The target was prephenate dehydrogenase.

Target sequence: MLQIIPDDIDFIFGHPMAGREKKGIDFASEQVFNGANYIITPTGRNNIKNLELVENLILEIGFKRVKKLTSQKHDEIIAFTSQLPHVMAVALINSDEEGRDTGKFIGDSYRDLTRIANMNEDLWSELFLGNRDNLLKVIENFESEVNLVKEAIFNNDKNKLIEYFKKSSIRREALEK

Starting minibinder sequence: MTYAEVLREFRENGFGIDPDPYGELYVIMSRRESDGRPYVLAIAVPERYAERALRAFVRLQRQ

Predicted structure:
Amino acid sequence: MLQIIPDDIDFIFGHPMAGREKKGIDFASEQVFNGANYIITPTGRNNIKNLELVENLILEIGFKRVKKLTSQKHDEIIAFTSQLPHVMAVALINSDEEGRDTGKFIGDSYRDLTRIANMNEDLWSELFLGNRDNLLKVIENFESEVNLVKEAIFNNDKNKLIEYFKKSSIRREALEK
Amino acid sequence: MTYAEVLREFRENGFGIDPDPYGELYVIMSRRESDGRPYVLAIAVPERYAERALRAFVRLQRQ
Repeated sequence: MLQIIPDDIDFIFGHPMAGREKKGIDFASEQVFNGANYIITPTGRNNIKNLELVENLILEIGFKRVKKLTSQKHDEIIAFTSQLPHVMAVALINSDEEGRDTGKFIGDSYRDLTRIANMNEDLWSELFLGNRDNLLKVIENFESEVNLVKEAIFNNDKNKLIEYFKKSSIRREALEK
Repeated sequence: MTYAEVLREFRENGFGIDPDPYGELYVIMSRRESDGRPYVLAIAVPERYAERALRAFVRLQRQ
């Protein structure tokens, strides 16, 4: 299985997505397995027509959807969509004053943002360090955006705040499509 | 069809196959595209999909 692939061959590899179908009691129904996703990992060398043939083949076999991700692109996405939110939740919780009776004043927004701050320490420390460079990059970008809002507040710059809020709304709405 | 019959049919149609240690079947097909460039598909399928995979691969090979 670890043979070197000749450069003149268009090689396309795919596998079923490892999912949450491991729990026997919770996943006894055939419906859990009929909706499975399938991952292919295209390279820059792959011919687009061959990729289309593979996608059609996988759907004909019975998988629900074909996802096309590189390993690097997958890790970049996870750093932003999963790991950064956990960093934010931990930082938010830990930024509170020691001894303040904050729990009596929590509303929906604080509760939602900190819901995931109670993490398995061994698992998440390994996840963070295993994706170190990607995670550091998205943290730096997030810090930059926090600083922009902080500076607008410091300067009483209502127009900048409105600009940032409008940008955020547009981007959030685009995620639903 | 039984799983053993599906594996035999894959081999008789010229496909490479390799059941991996994790319970999936790798189906290996090599073919020449219209631009003359060879391509190789190495597609892993769970055992329960093996018969459907056989039908799909045979149909693609005939194109």

All structures and binding effects described here were predicted by computation, and none was measured in an experiment.

Trial 1 made three changes to the starting binder, which served as the reference, the best design so far: Y to K at position 26, Y to E at position 39 and R to Q at position 59. Predicted affinity fell. Binder Y26 had rested on target F13, Y39 had lain against target D10 and N50, and R59 had formed a salt bridge with target E60. The variant could not be placed reliably, but it may have lost aromatic packing and the charge pair while putting an acid beside D10.

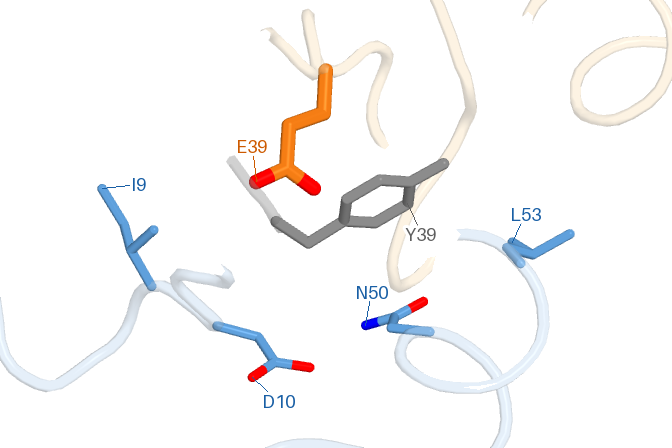
Y to E at position 39, overlaid on the reference pose, with the old side chain gray, the new one orange and target I9, D10, N50 and L53 blue. In every panel, a dashed line is a polar contact in that particular model; the discussion ignores those that don't recur across predictions.

Trial 2 changed A to P at position 56 and R to A at position 59, both in the binder's second helix. The pair was predicted to destabilize the complex. Both original residues had contacted target E60. No dependable pose emerged, though proline tends to break helices and alanine cannot form a salt bridge.

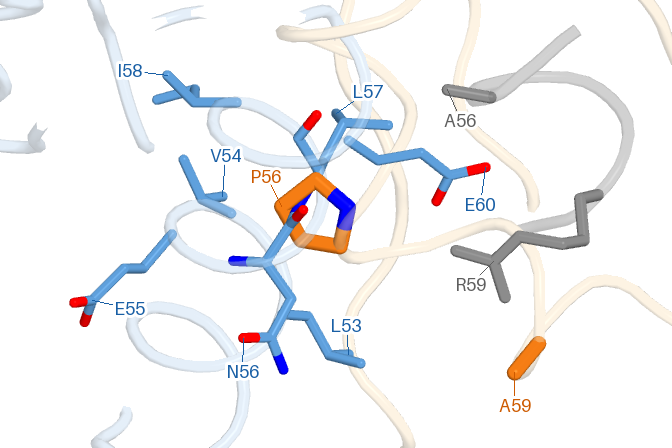
A to P at position 56 and R to A at position 59, overlaid on the reference pose near target L57 and E60.

Trial 3 changed A to Y at position 56 and R to H at position 59, and predicted affinity was lower. The binding geometry was uncertain. Tyrosine may have been too large where alanine had met target E60, and a mostly neutral histidine would be a poor substitute in the salt bridge.

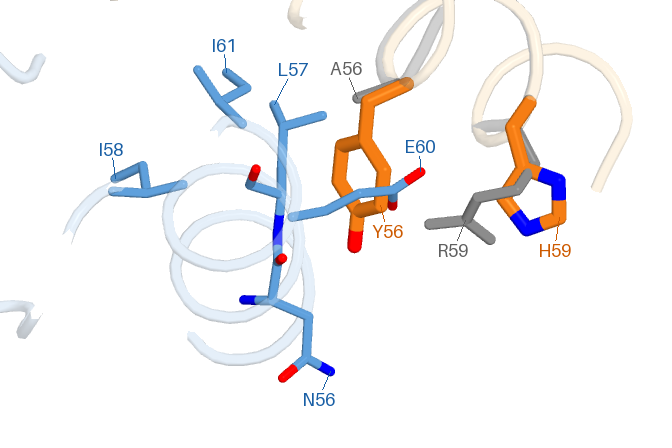
A to Y at position 56 and R to H at position 59, set on the reference pose beside target L57, E60 and I61.

In trial 4, F to Y at position 57 was expected to reduce affinity. Binder F57, in the second helix, had packed against target L57. An added hydroxyl could be costly on such a nonpolar surface, although there was no trustworthy pose to confirm this.

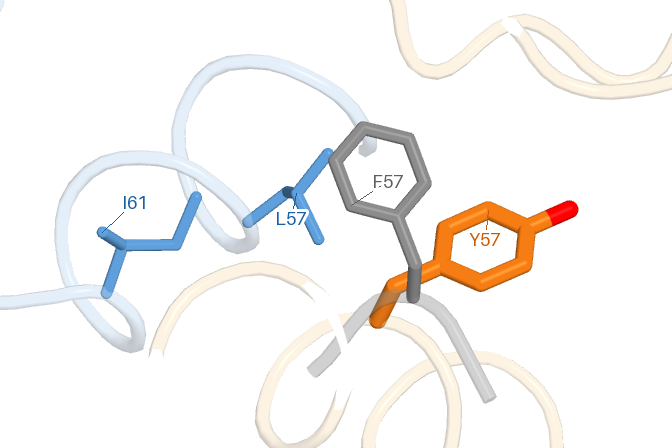
F to Y at position 57, superimposed on the reference pose with target L57 and I61.

Trial 5 changed V to F at position 40. Predicted affinity was essentially unchanged, and the reference kept valine. In the binder's third strand, V40 had packed against target I9 and F11 and made backbone hydrogen bonds with target D10 and I12. Such strand pairing does not rely directly on the side chain, which might explain the tolerance, but the ring's placement remained unclear.

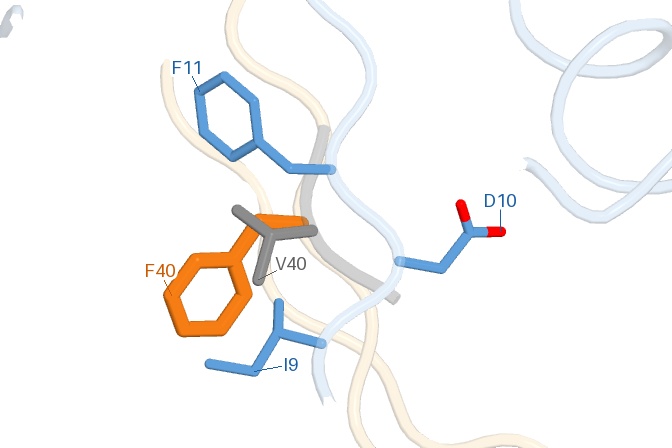
V to F at position 40, with target I9, D10 and F11.

Trial 6 combined P to Y at position 38 with I to D at position 43. Together they were predicted to be harmful. Binder P38 had touched target I9 and paired with the backbone of target D10, while I43 had only grazed target G14, Y38, V54 and L57. The variant gave no reliable complex; burying a charge in those largely nonpolar surroundings was one plausible cost.

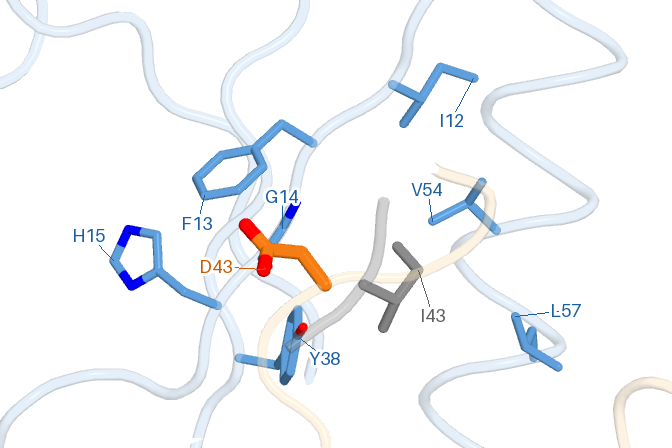
I to D at position 43, placed on the reference pose among target G14, Y38, V54 and L57.

With F to V at position 57 in trial 7, predicted affinity fell. The pose was unresolved, but valine may have been too short to reach target L57 as phenylalanine had. Taken with trial 4, this suggested that the site preferred a side chain both large and fully nonpolar.

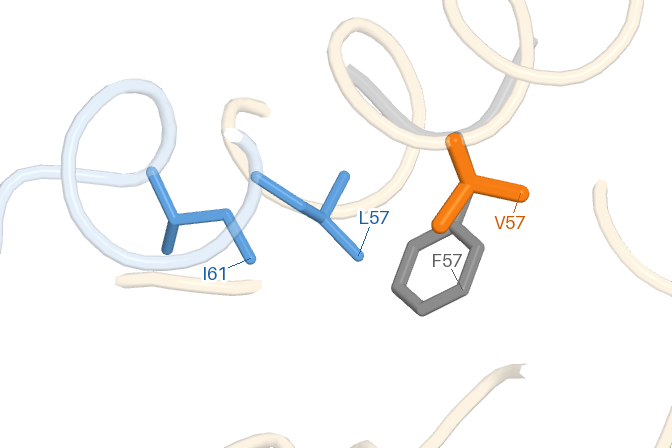
F to V at position 57, overlaid on the reference pose with target L57 and I61.

Trial 8, A to F at position 44, was predicted to destabilize the complex. Binder A44 had sat against target H15, its backbone hydrogen bonded to target G14 and Y38. A bulky ring may have crowded this close approach of the chains, though the variant's placement was too uncertain to tell.

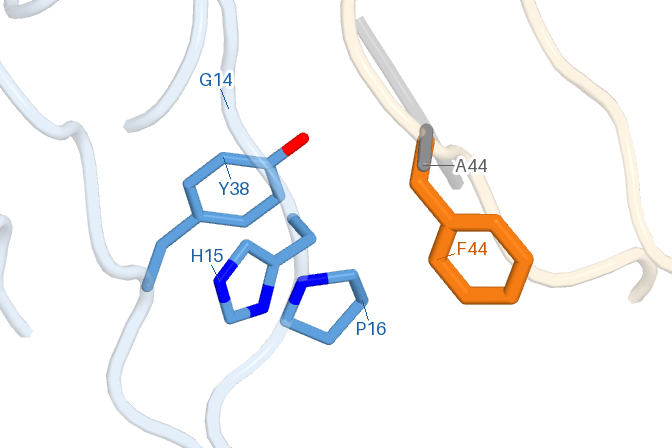
A to F at position 44, set on the reference pose with target G14, H15, P16 and Y38.

Trial 9 changed E to D at position 33, Y to L at position 39 and R to I at position 52. Predicted affinity rose sharply, and this variant replaced the starting design as the reference. Binder E33 had hardly reached target N50, whereas D33 packed against it and formed a hydrogen bond, despite lying near the like charge of target D10. Binder L39 kept tyrosine's contacts with target D10 and N50 and added target I12. In the helix, R52 had skimmed target I61 and G62, while I52 settled on I61.

Elsewhere, binder D35 gained a hydrogen bond to target N47, binder R37 gained one to the backbone of target D7, and binder Y49 lost its packing with target G62. Matching aliphatic side chains to the target's isoleucines probably helped, but no single change could be credited.

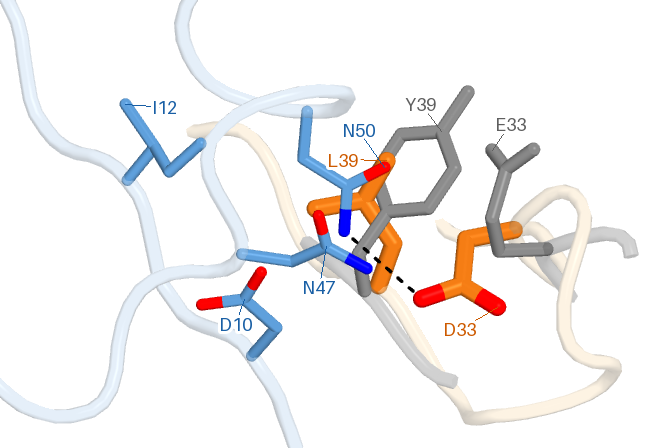
Y to L at position 39 and E to D at position 33, with the earlier binder overlaid on the new pose near target D10, I12, N47 and N50.

Trial 10 changed L to I at position 41. This was expected to enhance affinity and was carried into the reference. Leucine had contacted target I12 and V54, but isoleucine retained only V54, and binder R37 now lay near the like charge of target R45. The contacts therefore did not explain the gain. Isoleucine's general preference for strands may have steadied the binder's third strand.

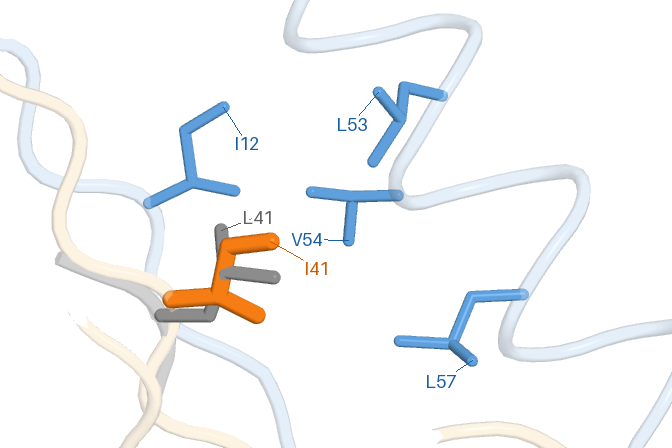
L to I at position 41, with target I12, L53, V54 and L57.

In trial 11, E to Y at position 24 was predicted to be harmless but of no clear benefit, so it was not kept. Binder E24, in the second strand, had only brushed target P16 in the reference, whereas tyrosine packed against it. Binder P21 also met target R115, and binder R37 was no longer close to the charge of target R45. These seemingly favorable shifts did not translate into a predicted gain.

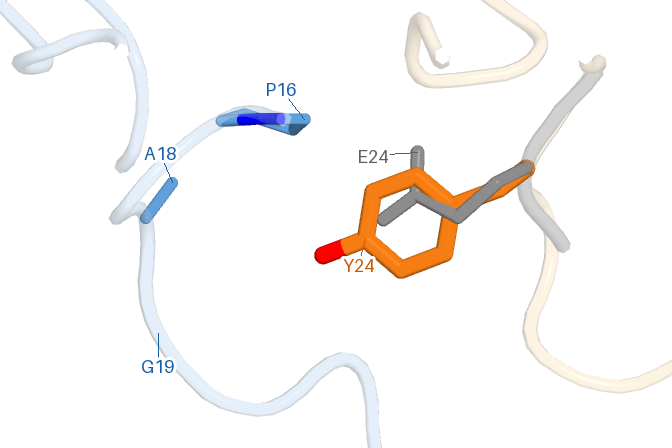
E to Y at position 24, with the earlier binder overlaid on the new pose beside target P16, A18 and G19.

Trial 12 paired E to M at position 24 with I to L at position 43. Predicted affinity was higher, and both changes entered the reference. Binder M24 packed against target P16. Binder I43 had packed only against target G14, while L43 also reached target Y38, L57 and I58. Hydrogen bonds from binder D35 to target N47 and from binder R37 to the backbone of target I9 were lost. Since covering P16 had brought no gain in trial 11, leucine's fuller fit between the target's sheet and helix seemed the likelier cause, though it was not tested alone.

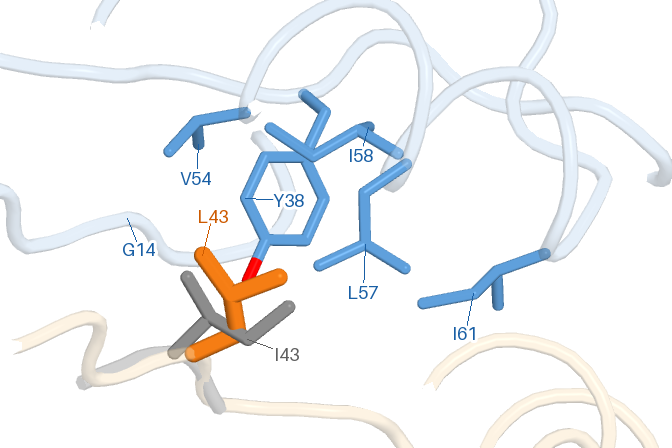
I to L at position 43, with the earlier binder overlaid on the new pose among target G14, Y38, L57 and I58.

Trial 13 changed D to S at position 35 and L to R at position 39. The combination was expected to reduce affinity. Binder D35, in a loop, had been in marginal contact with target N47, and serine made no lasting contact. Binder R39 hydrogen bonded to target N50 and packed against it, but gave up leucine's packing with target D10 and I12. The new polar contact may not have repaid that loss.

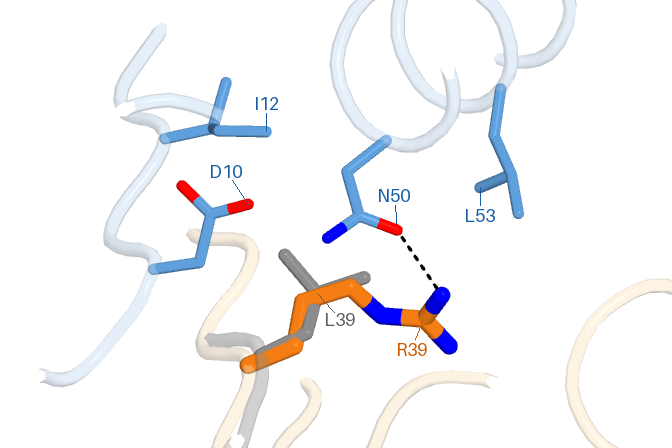
L to R at position 39, with target D10, I12, N50 and L53.

Trial 14 changed L to V at position 39 and P to D at position 46, and predicted affinity fell steeply. Binder L39 had covered target D10, I12 and N50, and P46 had nestled against target P16 and F63. No credible pose was obtained. Valine's shorter reach and aspartate's charge beside nonpolar rings were both possible causes.

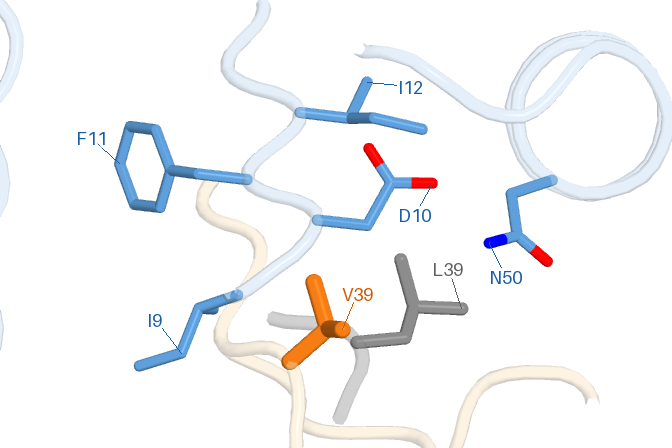
L to V at position 39, placed on the reference pose near target D10, I12 and N50.

In trial 15, L to S at position 39 was predicted to be harmful. Serine formed hydrogen bonds with target N50 and the backbone of target D10, but leucine's packing with those residues and target I12 disappeared. Binder D33 also stopped packing against N50. This isolated change suggested that nonpolar coverage was worth more here than added hydrogen bonds.

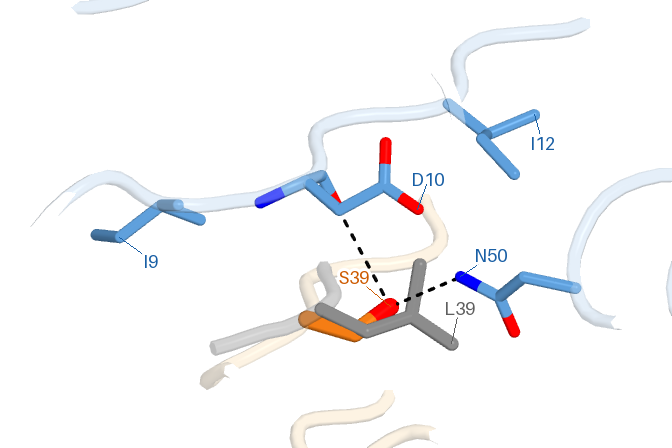
L to S at position 39, with target I9, D10, I12 and N50.

Trial 16 changed Y to K at position 26, R to K at position 31 and R to W at position 37. These were predicted to destabilize the complex greatly. Binder Y26 had lain on target F13 and R31 had just reached target L53; neither lysine held a consistent contact. Binder R37 had packed against target D10, formed a salt bridge with it and hydrogen bonded to the backbones of target D8 and R45. Tryptophan merely leaned on D8. Losing that polar network and the aromatic contact probably mattered more than the swap at position 31.

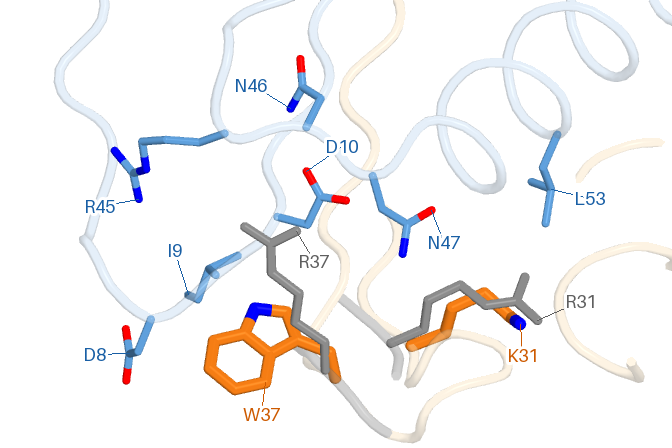
R to W at position 37 and R to K at position 31, near target D8, D10, R45 and L53.

Trial 17 changed P to Y at position 38, L to F at position 43 and A to S at position 44. Predicted affinity was much lower. Binder Y38 added a backbone hydrogen bond with target D8 but lost proline's packing with target I9. Binder F43 kept leucine's partners and added target F13, I40 and V54, while S44 kept its backbone hydrogen bonds but lost contact with target H15.

Farther away, binder D35 regained its hydrogen bond to target N47, but binder D33, L39 and P46 lost packing with target N50, D10 and F63, respectively. The larger residues may have shifted the strand, so that a side chain touched more of the target while the overall fit suffered.

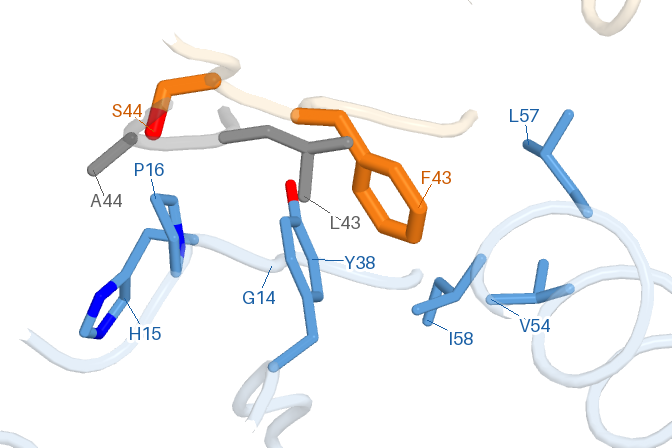
L to F at position 43 and A to S at position 44, among target G14, H15, Y38, V54, L57 and I58.

Trial 18 changed R to P at position 31, P to R at position 46 and R to I at position 59. The set was expected to reduce affinity substantially. With no well-defined pose, the reasons could only be inferred. Proline may have distorted the binder's second strand near target L53, arginine was a poor match for target P16 and F63, and isoleucine offered no charge to pair with target E60.

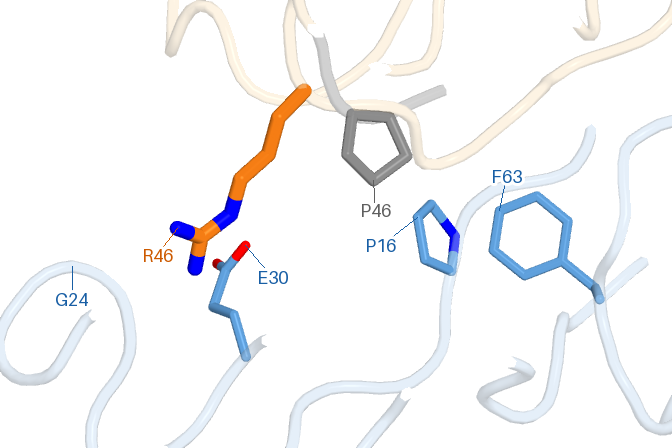
P to R at position 46, overlaid on the reference pose with target P16, G24, E30 and F63.

In trial 19, I to N at position 17 and R to V at position 59 were predicted to be very harmful. Binder I17, in the first strand, had made no persistent target contact, so any effect there may have come through the binder's own fold. Valine could not keep the salt bridge to target E60 and is also less suited to a helix. The bound arrangement was uncertain, and the two effects could not be separated.

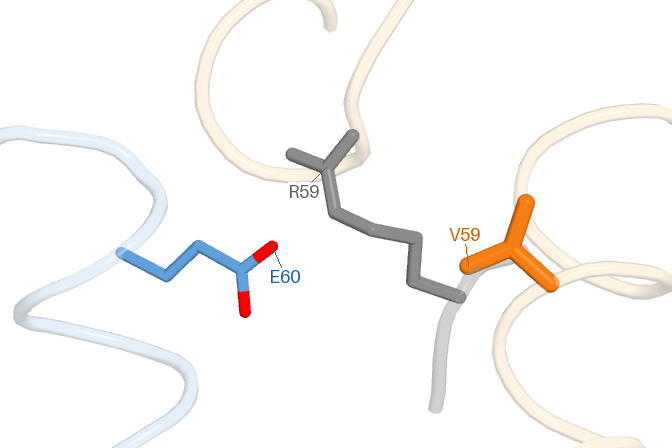
R to V at position 59, set on the reference pose beside target E60.

The best design overall was that of trial 12, with a confidently modelled interface and a predicted affinity far higher than that of the starting design. It differed from the start in carrying M24, D33, L39, I41, L43 and I52.

Final sequence: MTYAEVLREFRENGFGIDPDPYGMLYVIMSRRDSDGRPLVIALAVPERYAEIALRAFVRLQRQ

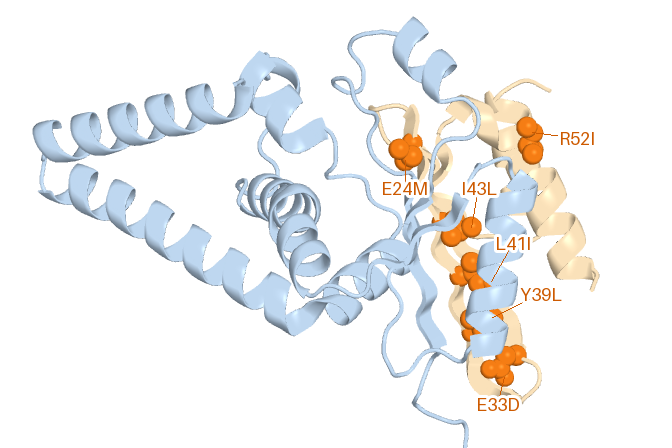
The whole final complex, with the target pale blue, the binder pale orange and the side chains that differ from the start as orange spheres.

The predictions favored a binder that extended the target's sheet, with the backbones of binder P38, V40, A42 and A44 pairing with target D10, I12 and G14. Along that strand they favored nonpolar side chains of the right shape: leucine at 39 over target I12, isoleucine at 41 against target V54, leucine at 43 among target Y38, L57 and I58, a small alanine at 44 by target H15, and proline at 46 against target P16 and F63. Beside it, binder M24 and Y26 covered target P16 and F13, while the binder's helix laid Y49, I52 and A53 on target I61, and F57 and L60 on target L57.

Around this core, the favored design paired binder R37 with target D10, binder R59 with target E60, binder D33 with target N50, and binder D18 with target N120 and W124. Every variant lacking either arginine had lower predicted affinity, although each carried other changes too.

The clearest things to avoid, from single changes, were serine at binder position 39, phenylalanine at 44, and tyrosine or valine at 57. Combined changes argued more tentatively against charges at 26, 39, 43 and 46, and against proline at 31 or 56. Overall, the predictions favored close nonpolar packing around an undisturbed strand pairing, and extra contacts alone were no assurance of higher predicted affinity.